# Substitutions in a minibinder against a Streptococcus mitis NusB/RsmB/TIM44 domain

A leucine projects from a helix of the target, a NusB/RsmB/TIM44 domain-containing protein from Streptococcus mitis, and the second and third helices of an 83-residue minibinder meet over it.

Target sequence: MVTKVETARSLALAVLEDVFITQAYSNIALNKHLKESQLSTADKSLVTELVYGTVARKLTLEWYLSHFIEDRDQLDSWLYVLLLMSAYQLRYLDKIPDHAVVNEAVELAKVRKKGSEKLVNAVLRRILREGWPDIASIKRKTSVIPLPILSQFG

Starting binder: MKDFEFELEEKAPSGSSDPLEQLKAQIKNVKKLLKEYKKSKSEKVKKKIKQLIFELENFAQELNDENLKEYVKYFKKELKKIQ

Predicted structure:
Amino acid sequence: MVTKVETARSLALAVLEDVFITQAYSNIALNKHLKESQLSTADKSLVTELVYGTVARKLTLEWYLSHFIEDRDQLDSWLYVLLLMSAYQLRYLDKIPDHAVVNEAVELAKVRKKGSEKLVNAVLRRILREGWPDIASIKRKTSVIPLPILSQFG
Amino acid sequence: MKDFEFELEEKAPSGSSDPLEQLKAQIKNVKKLLKEYKKSKSEKVKKKIKQLIFELENFAQELNDENLKEYVKYFKKELKKIQ
Repeated sequence: MVTKVETARSLALAVLEDVFITQAYSNIALNKHLKESQLSTADKSLVTELVYGTVARKLTLEWYLSHFIEDRDQLDSWLYVLLLMSAYQLRYLDKIPDHAVVNEAVELAKVRKKGSEKLVNAVLRRILREGWPDIASIKRKTSVIPLPILSQFG
Repeated sequence: MKDFEFELEEKAPSGSSDPLEQLKAQIKNVKKLLKEYKKSKSEKVKKKIKQLIFELENFAQELNDENLKEYVKYFKKELKKIQ
């Protein structure tokens, strides 16, 4: 069995799993993993960008992914986190080529669970083919959320 | 309160990943954690609240949604009162 090599994306995924799955705090999980890492300064900066960017955009990324994933509950949790991180890169990091994002995501999925990379490839390539859903379309739905209740906190 | 829940229940059912339900769950979770922090004063709970508020804030900014921006202001104010 070939030992996987630590990369910026493999480390960022591990941190994001801690944050999203085990409810770790993003700054604590990130610092712990970075202390033990042998990644270059540039790669550690990329880890930091991926972790904080994905966390900051979580609700937006979940909304985007909901158009391409029919039943999130049937996905392994790590796979969903991988898709969130990959969607972040495709949407917000325009200096990274799309094919590099997809290739890295496929390789990470293969290492975790053979066969899972087919779904990752299909979802990410579909996003690239169809484009991002218009975030403004949700605006009408949020108008039914009432203003904060003031009586108790006045 | 009842009107709020009634209105949201009338939305057409979606698949597994309804974005509006995820947003409502986030708001509900912040309210729950604020109550827990008031009792426990746990630094872990405070940091989680800050993270969830930050996520809401970024989402509200991307939508440019006044109601969500008011929720963010409200939550920041509530957290500051307890600290």

That leucine is target L59, initially touched by binder Q26, L56 and F59. Nearby, binder E62 forms a salt bridge with target R57, while the binder's fourth helix lies along the target loop from I145 to P148. Below, residues belong to the binder unless marked as the target's.

All structures and effects on binding here come from computation, not from experiment. Each design is built from and compared with the current lead, the best design so far.

Design 1. E55Q, compared with the starting binder, is predicted to enhance affinity. In helix 3, the glutamate rests against target V55 and K58. Glutamine keeps those contacts, adds target A56 and L59, and hydrogen bonds to the backbone of target V55. Its amide can donate a hydrogen bond where a carboxylate cannot, which plausibly explains the gain. This becomes the current lead.

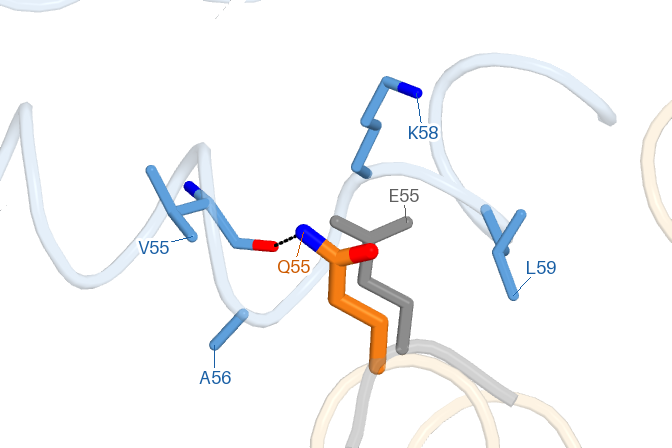
E55Q beside target V55, A56, K58 and L59, with the old side chain gray, the new one orange and target residues blue. Each close-up shows one of several predicted models, with close polar atoms joined by dashes; some don't hold up in repeat predictions, and the text doesn't count them.

Design 2. Our model estimates that S16G, K24E and Q55L together greatly diminish binding. No reliable pose emerges, so there are no new contacts to read. Leucine cannot make the side-chain hydrogen bond of Q55, and glycine may loosen helix 2, but the causes cannot be separated. The lead stands.

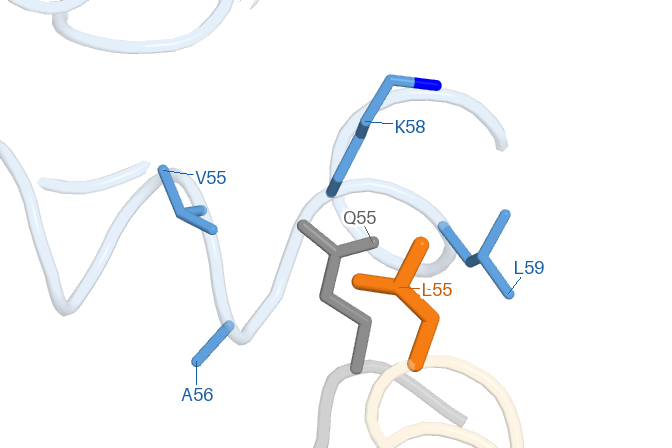
The Q55L site with target V55, A56, K58 and L59.

Design 3. Scoring A12Q with Q22F suggests unchanged binding. Loop position 12 has no lasting target contact either way. In helix 2, Q22 only grazes target E62 and R72, whereas phenylalanine lies against target L59, E62 and W63. The binder shifts, however, and loses hydrogen bonds to target Q23 and S26, perhaps cancelling the extra packing. Neither substitution is kept.

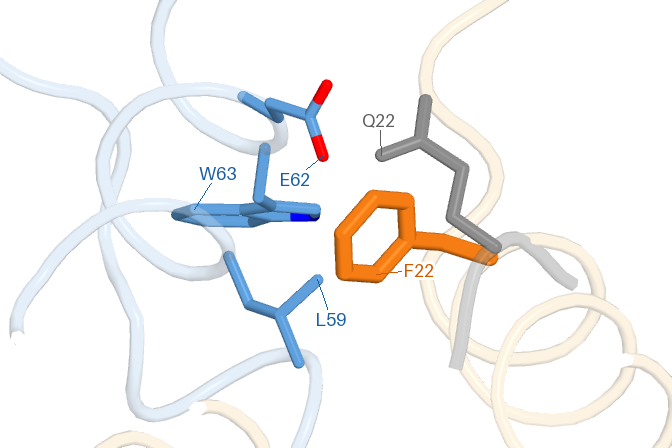
Q22F near target L59, E62 and W63, with the old binder laid onto the new pose.

Design 4. When it comes to L20M, L56M and E62D, predicted binding gets worse. L20 packs against target V144 and L56 against target L59, while both methionines make only glancing contact. The shorter aspartate preserves the salt bridge to target R57 and the hydrogen bonds to target T60 and Y92. Looser packing may therefore be the cost, though no substitution is isolated. All are dropped.

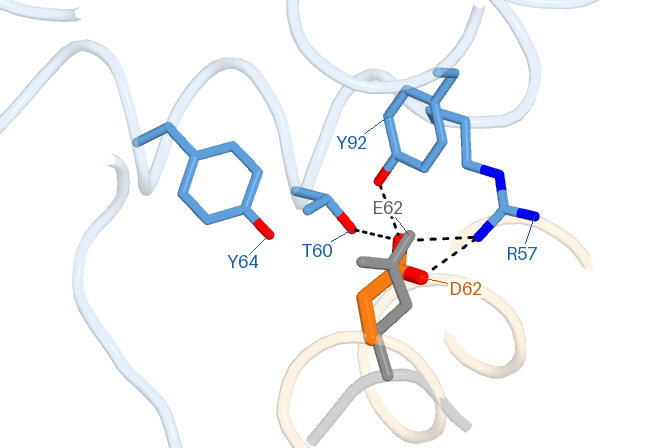
E62D among target R57, T60, Y64 and Y92.

Design 5. The variant carrying Q22F and N67E is modelled to bind about as tightly as the current lead. Phenylalanine again reaches target L59, E62 and W63, and the hydrogen bonds to target Q23 and S26 again disappear. Position 67, in helix 4, trades a faint contact with target L147 for faint ones with target S143, V144 and I145. The lead is unchanged.

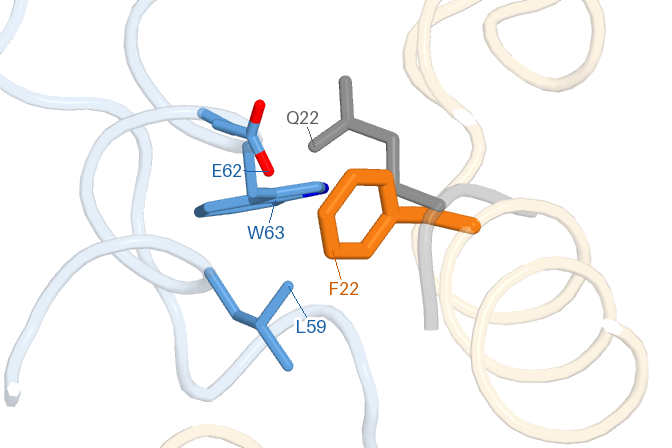
Q22F with target L59, E62 and W63, the old binder superimposed on the new pose.

Design 6. N58Q, compared with the current lead, is predicted to reduce affinity. This helix 3 asparagine hydrogen bonds to the backbone of target A56, which glutamine merely leans against. Q55 also loses target L59 as the pose moves. The amide is the same, so the extra methylene probably puts it out of register. N58 stays.

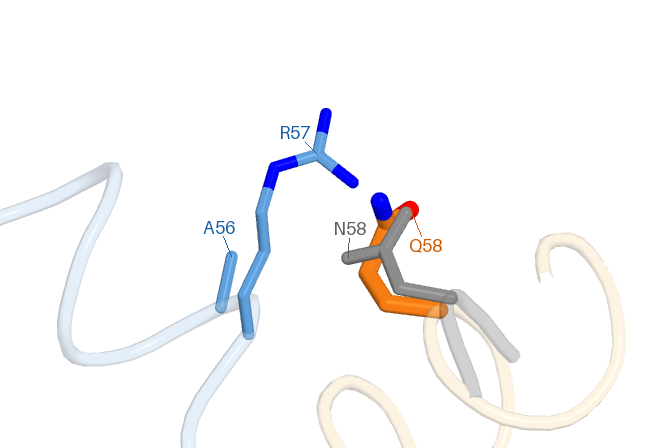
N58Q beside target A56 and R57.

Design 7. Our model estimates that F54L makes little difference to binding. Both side chains cover target A56 from helix 3, suggesting that an aromatic ring is unnecessary there. Hydrogen bonds to target Q23 and T60 vanish elsewhere without evident cost. The lead retains F54.

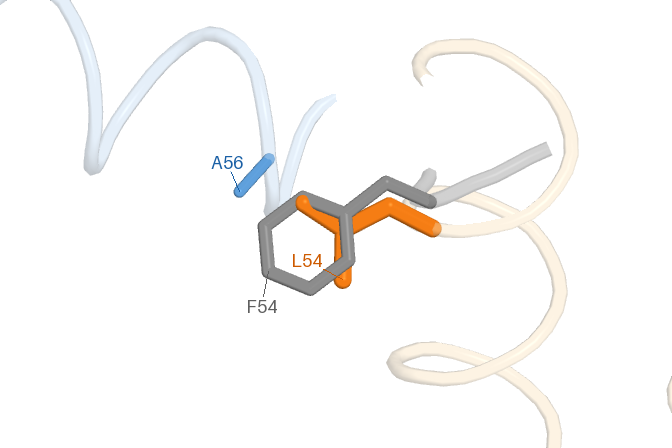
F54L next to target A56.

Design 8. Scoring Q22R, D65N and Y71F suggests poorer binding. The new arginine sits close to the like charge of target R72. In helix 4, Y71 rests on target L147, but phenylalanine finds no stable partner. Either change could outweigh the hydrogen bond that loop residue N65 gains to target T142. None is carried forward.

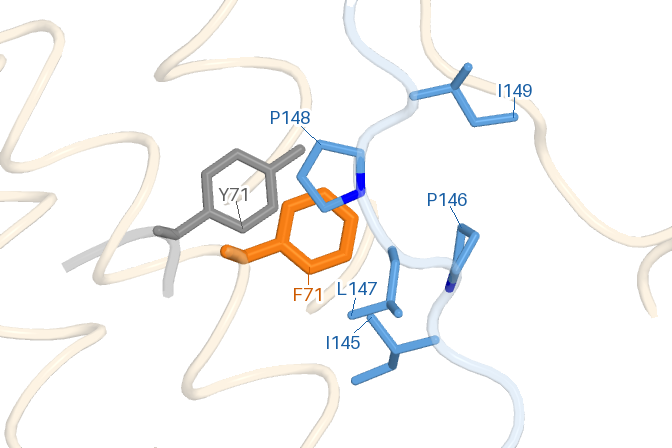
Y71F alongside the target stretch from I145 to I149.

Design 9. With K47N and Q51M, both in helix 3, predicted binding gets better. Position 47 gives up a marginal contact with target N27. Methionine sacrifices the hydrogen bond from Q51 to target S26, but reaches target V19 as well as V55. A flexible nonpolar chain suits these valines and is the likelier contributor, although the pair is tested together. Both enter the lead.

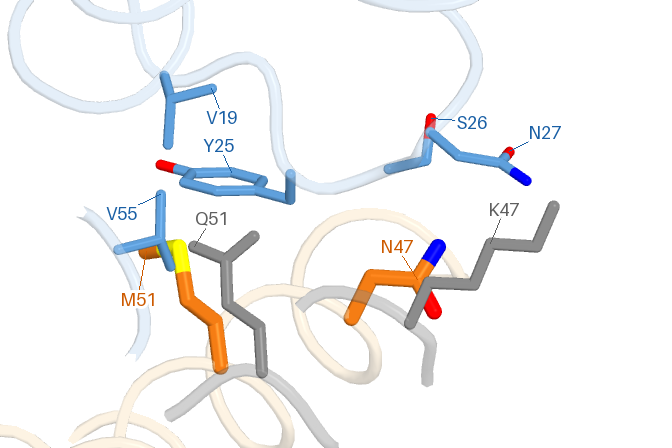
Q51M and K47N with target V19, Y25, S26, N27 and V55.

Design 10. The Q22F and K31E variant is expected to bind about as tightly as the current lead. Phenylalanine replaces the glancing contacts of Q22 with packing against target L59 and W63, while P19 leaves target W63. Position 31, also in helix 2, stays clear of the target. The contacts seem rearranged without net benefit, and neither substitution is adopted.

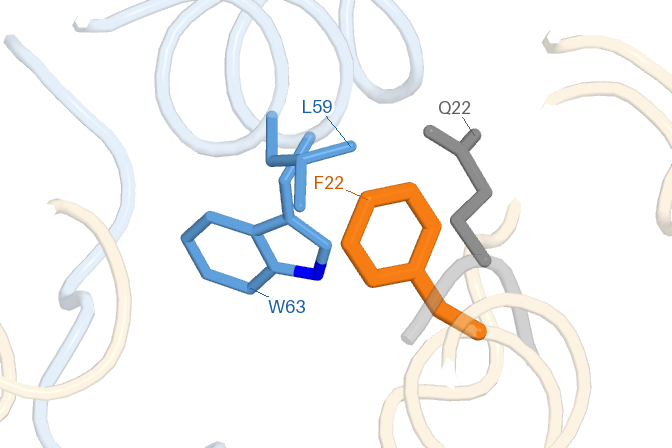
Q22F beside target L59 and W63, with the old binder overlaid on the new pose.

Design 11. L20F with L56R is predicted to reduce affinity sharply. Position 20 moves from target T142 to target K141, V144 and I145. Arginine still touches target L59 but brings a charge to that nonpolar side chain, and Q55 loses its own contact there. Burying the charge is a plausible penalty, though the bulkier F20 may contribute. Both are discarded.

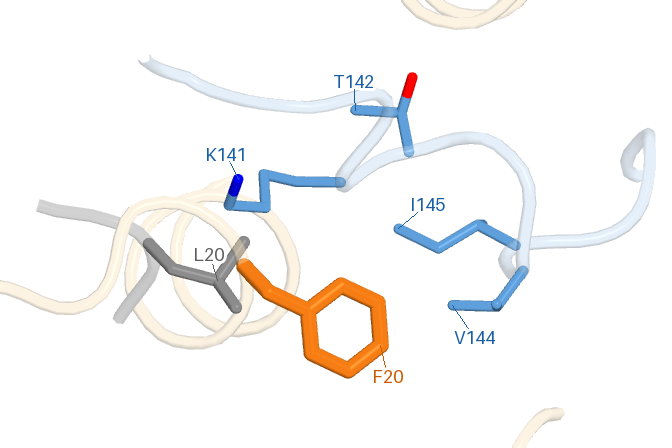
L20F among target K141, T142, V144 and I145.

Design 12. Our model estimates that E7D with M51K greatly diminishes binding. Loop position 7 remains off the interface. Lysine keeps the methionine's contact with target V55 but loses target V19, and Y71 loses its hydrogen bond to the backbone of target P146. The likely problem is a charged tip that valines cannot compensate for lost water. The lead stands.

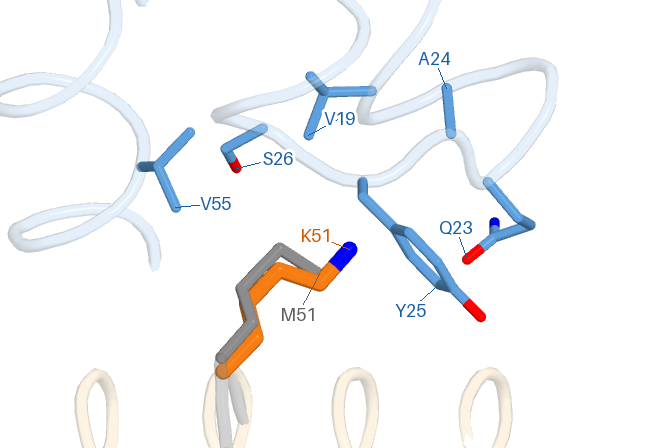
M51K with target V19, Q23, Y25 and V55.

Design 13. Scoring D3E, F4I and S16D suggests essentially unchanged binding. In helix 1, a light touch on target I149 passes from position 4 to position 3. S16 skims target E70, whereas aspartate approaches the like charge of target D71, perhaps tolerably because water can screen the interface rim. None is retained.

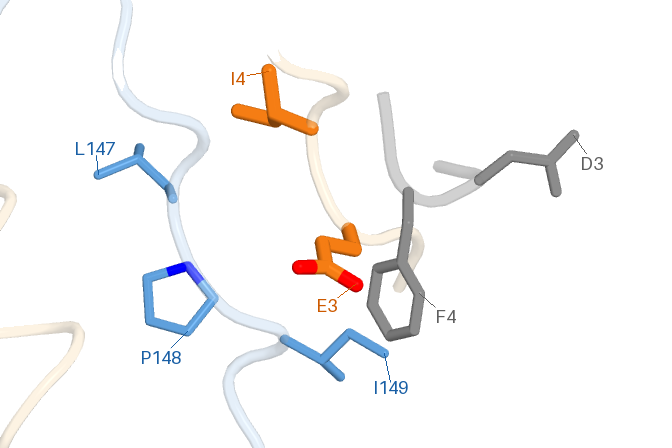
F4I and D3E near target L147, P148 and I149, with the old binder laid onto the new pose.

Design 14. When it comes to N47K, K48A and Q55E, computed binding gets much worse. Position 47 has no persistent contact in either form, and position 48 goes from brushing target Q23 to resting on target Y25. Glutamate remains against target K58 and L59 but loses the hydrogen bond to the backbone of target V55. This mirrors design 1 and points to position 55, although its companions may share the cost. All are rejected.

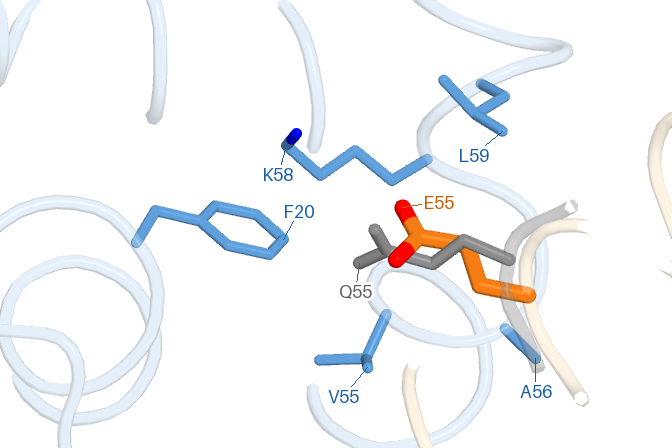
Q55E with target F20, V55, A56, K58 and L59.

Design 15. The variant with K2Y and Q22H is modelled to hold the target about as tightly as the current lead. Position 2 loses a slight contact with target I149, and histidine only skims target R72, much as glutamine does. Little seems to depend on these contacts, and the lead stays.

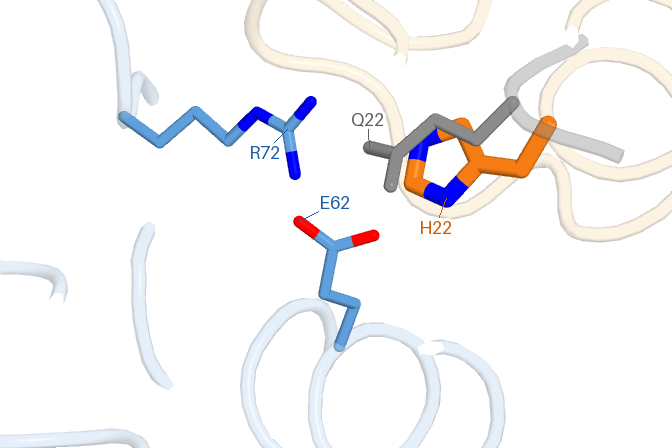
Q22H near target E62 and R72.

Design 16. S17G, compared with the current lead, is predicted to preserve affinity. Serine, early in helix 2, sits against target S66, and glycine gives that up. A backbone hydrogen bond from L63 to target K139 also disappears. The contacts do not explain why these losses are tolerated. S17 remains.

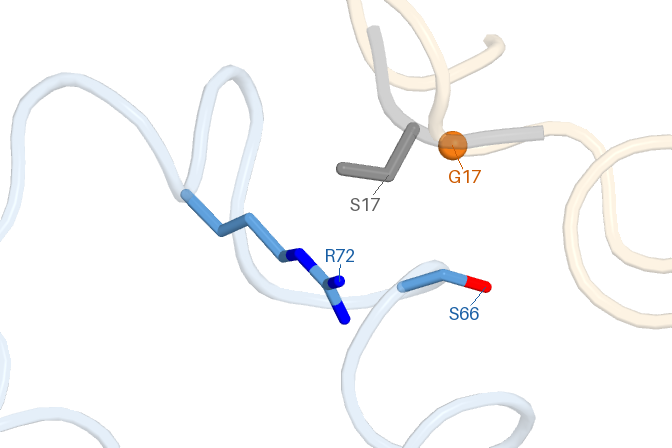
S17G beside target S66 and R72.

Design 17. Our model estimates that K2L with L56M leaves binding about the same. Position 2 stops grazing target I149, and methionine meets target L59 more loosely than leucine does. This tolerance suggests that L56M alone does not account for the loss in design 4. Neither substitution is kept.

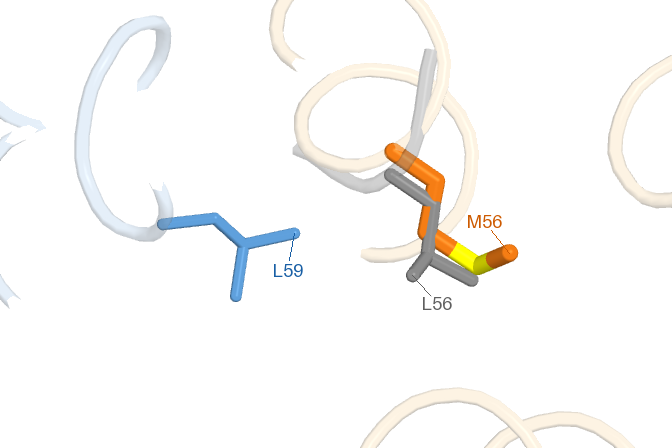
L56M next to target L59.

Design 18. Scoring Q26H, K31E and L63V suggests better binding. Histidine keeps the glutamine's contact with target L59, and E31 just reaches target F153. At the end of helix 3, valine retains target I135 and I138 and packs against target K139, replacing a backbone hydrogen bond to it. The compact side chain may fit this patch better, but L56 also loses target L59, and the contacts identify no clear cause. All three join the lead.

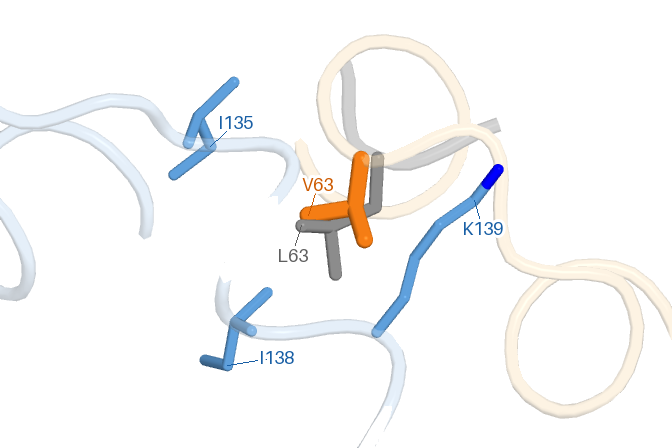
L63V among target I135, I138 and K139.

Design 19. With S14P, predicted binding stays about where it is. Neither serine nor proline engages the target from this loop. E62 gains packing against target Y92 as the pose adjusts, but any stiffening by proline brings no evident advantage. The substitution is left out.

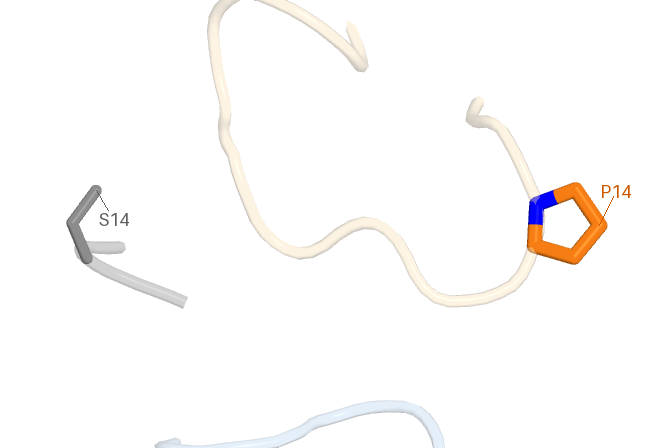
S14P, with the old binder laid onto the new pose and no target residue close enough to draw.

The best design overall is design 18, carrying Q26H, K31E, K47N, Q51M, E55Q and L63V. It is predicted to bind far better than the starting binder, and its interface is modelled with confidence.

Final binder: MKDFEFELEEKAPSGSSDPLEQLKAHIKNVEKLLKEYKKSKSEKVKNKIKMLIFQLENFAQEVNDENLKEYVKYFKKELKKIQ

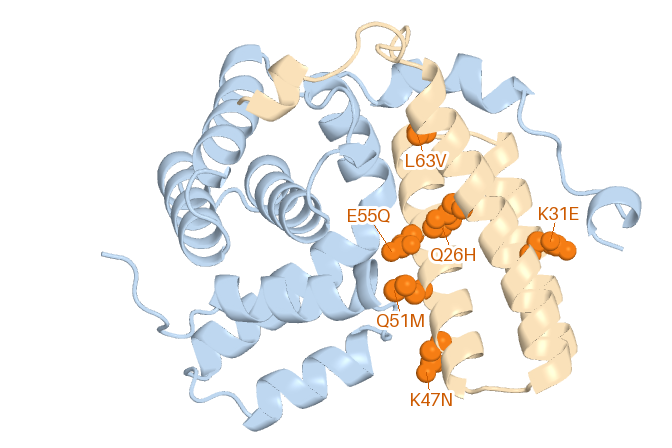
The whole final complex, with the target pale blue, the binder pale orange and the side chains that differ from the start as orange spheres.

The predictions favor an interface centered on helix 3, with precisely placed polar groups among nonpolar contacts. Position 55 does best with glutamine, which can donate a hydrogen bond to the backbone of target V55, and position 58 prefers asparagine to the longer glutamine. These preferences rest on single substitutions. Combined substitutions support methionine at 51 against target V19 and V55 and, less directly, valine at 63 against target I135 and I138.

Around these, the favored model has an acid at 62 engaging target R57, T60 and Y92, with H26 and F59 covering target L59. Either phenylalanine or leucine serves at 54. Nonpolar L20, L23 and I27 gather on target I145, while Y71 and Y74 lie against target P148, though their separate contributions are untested.

The predictions argue against glutamate at 55 and, from combined substitutions only, against leucine at 55, lysine at 51 and arginine at 56. An added ring at 22 and changes near the binder's N terminus offer no computed gain. Above all, they favor keeping charge off the target's nonpolar patches and giving its exposed backbone an amide of suitable length.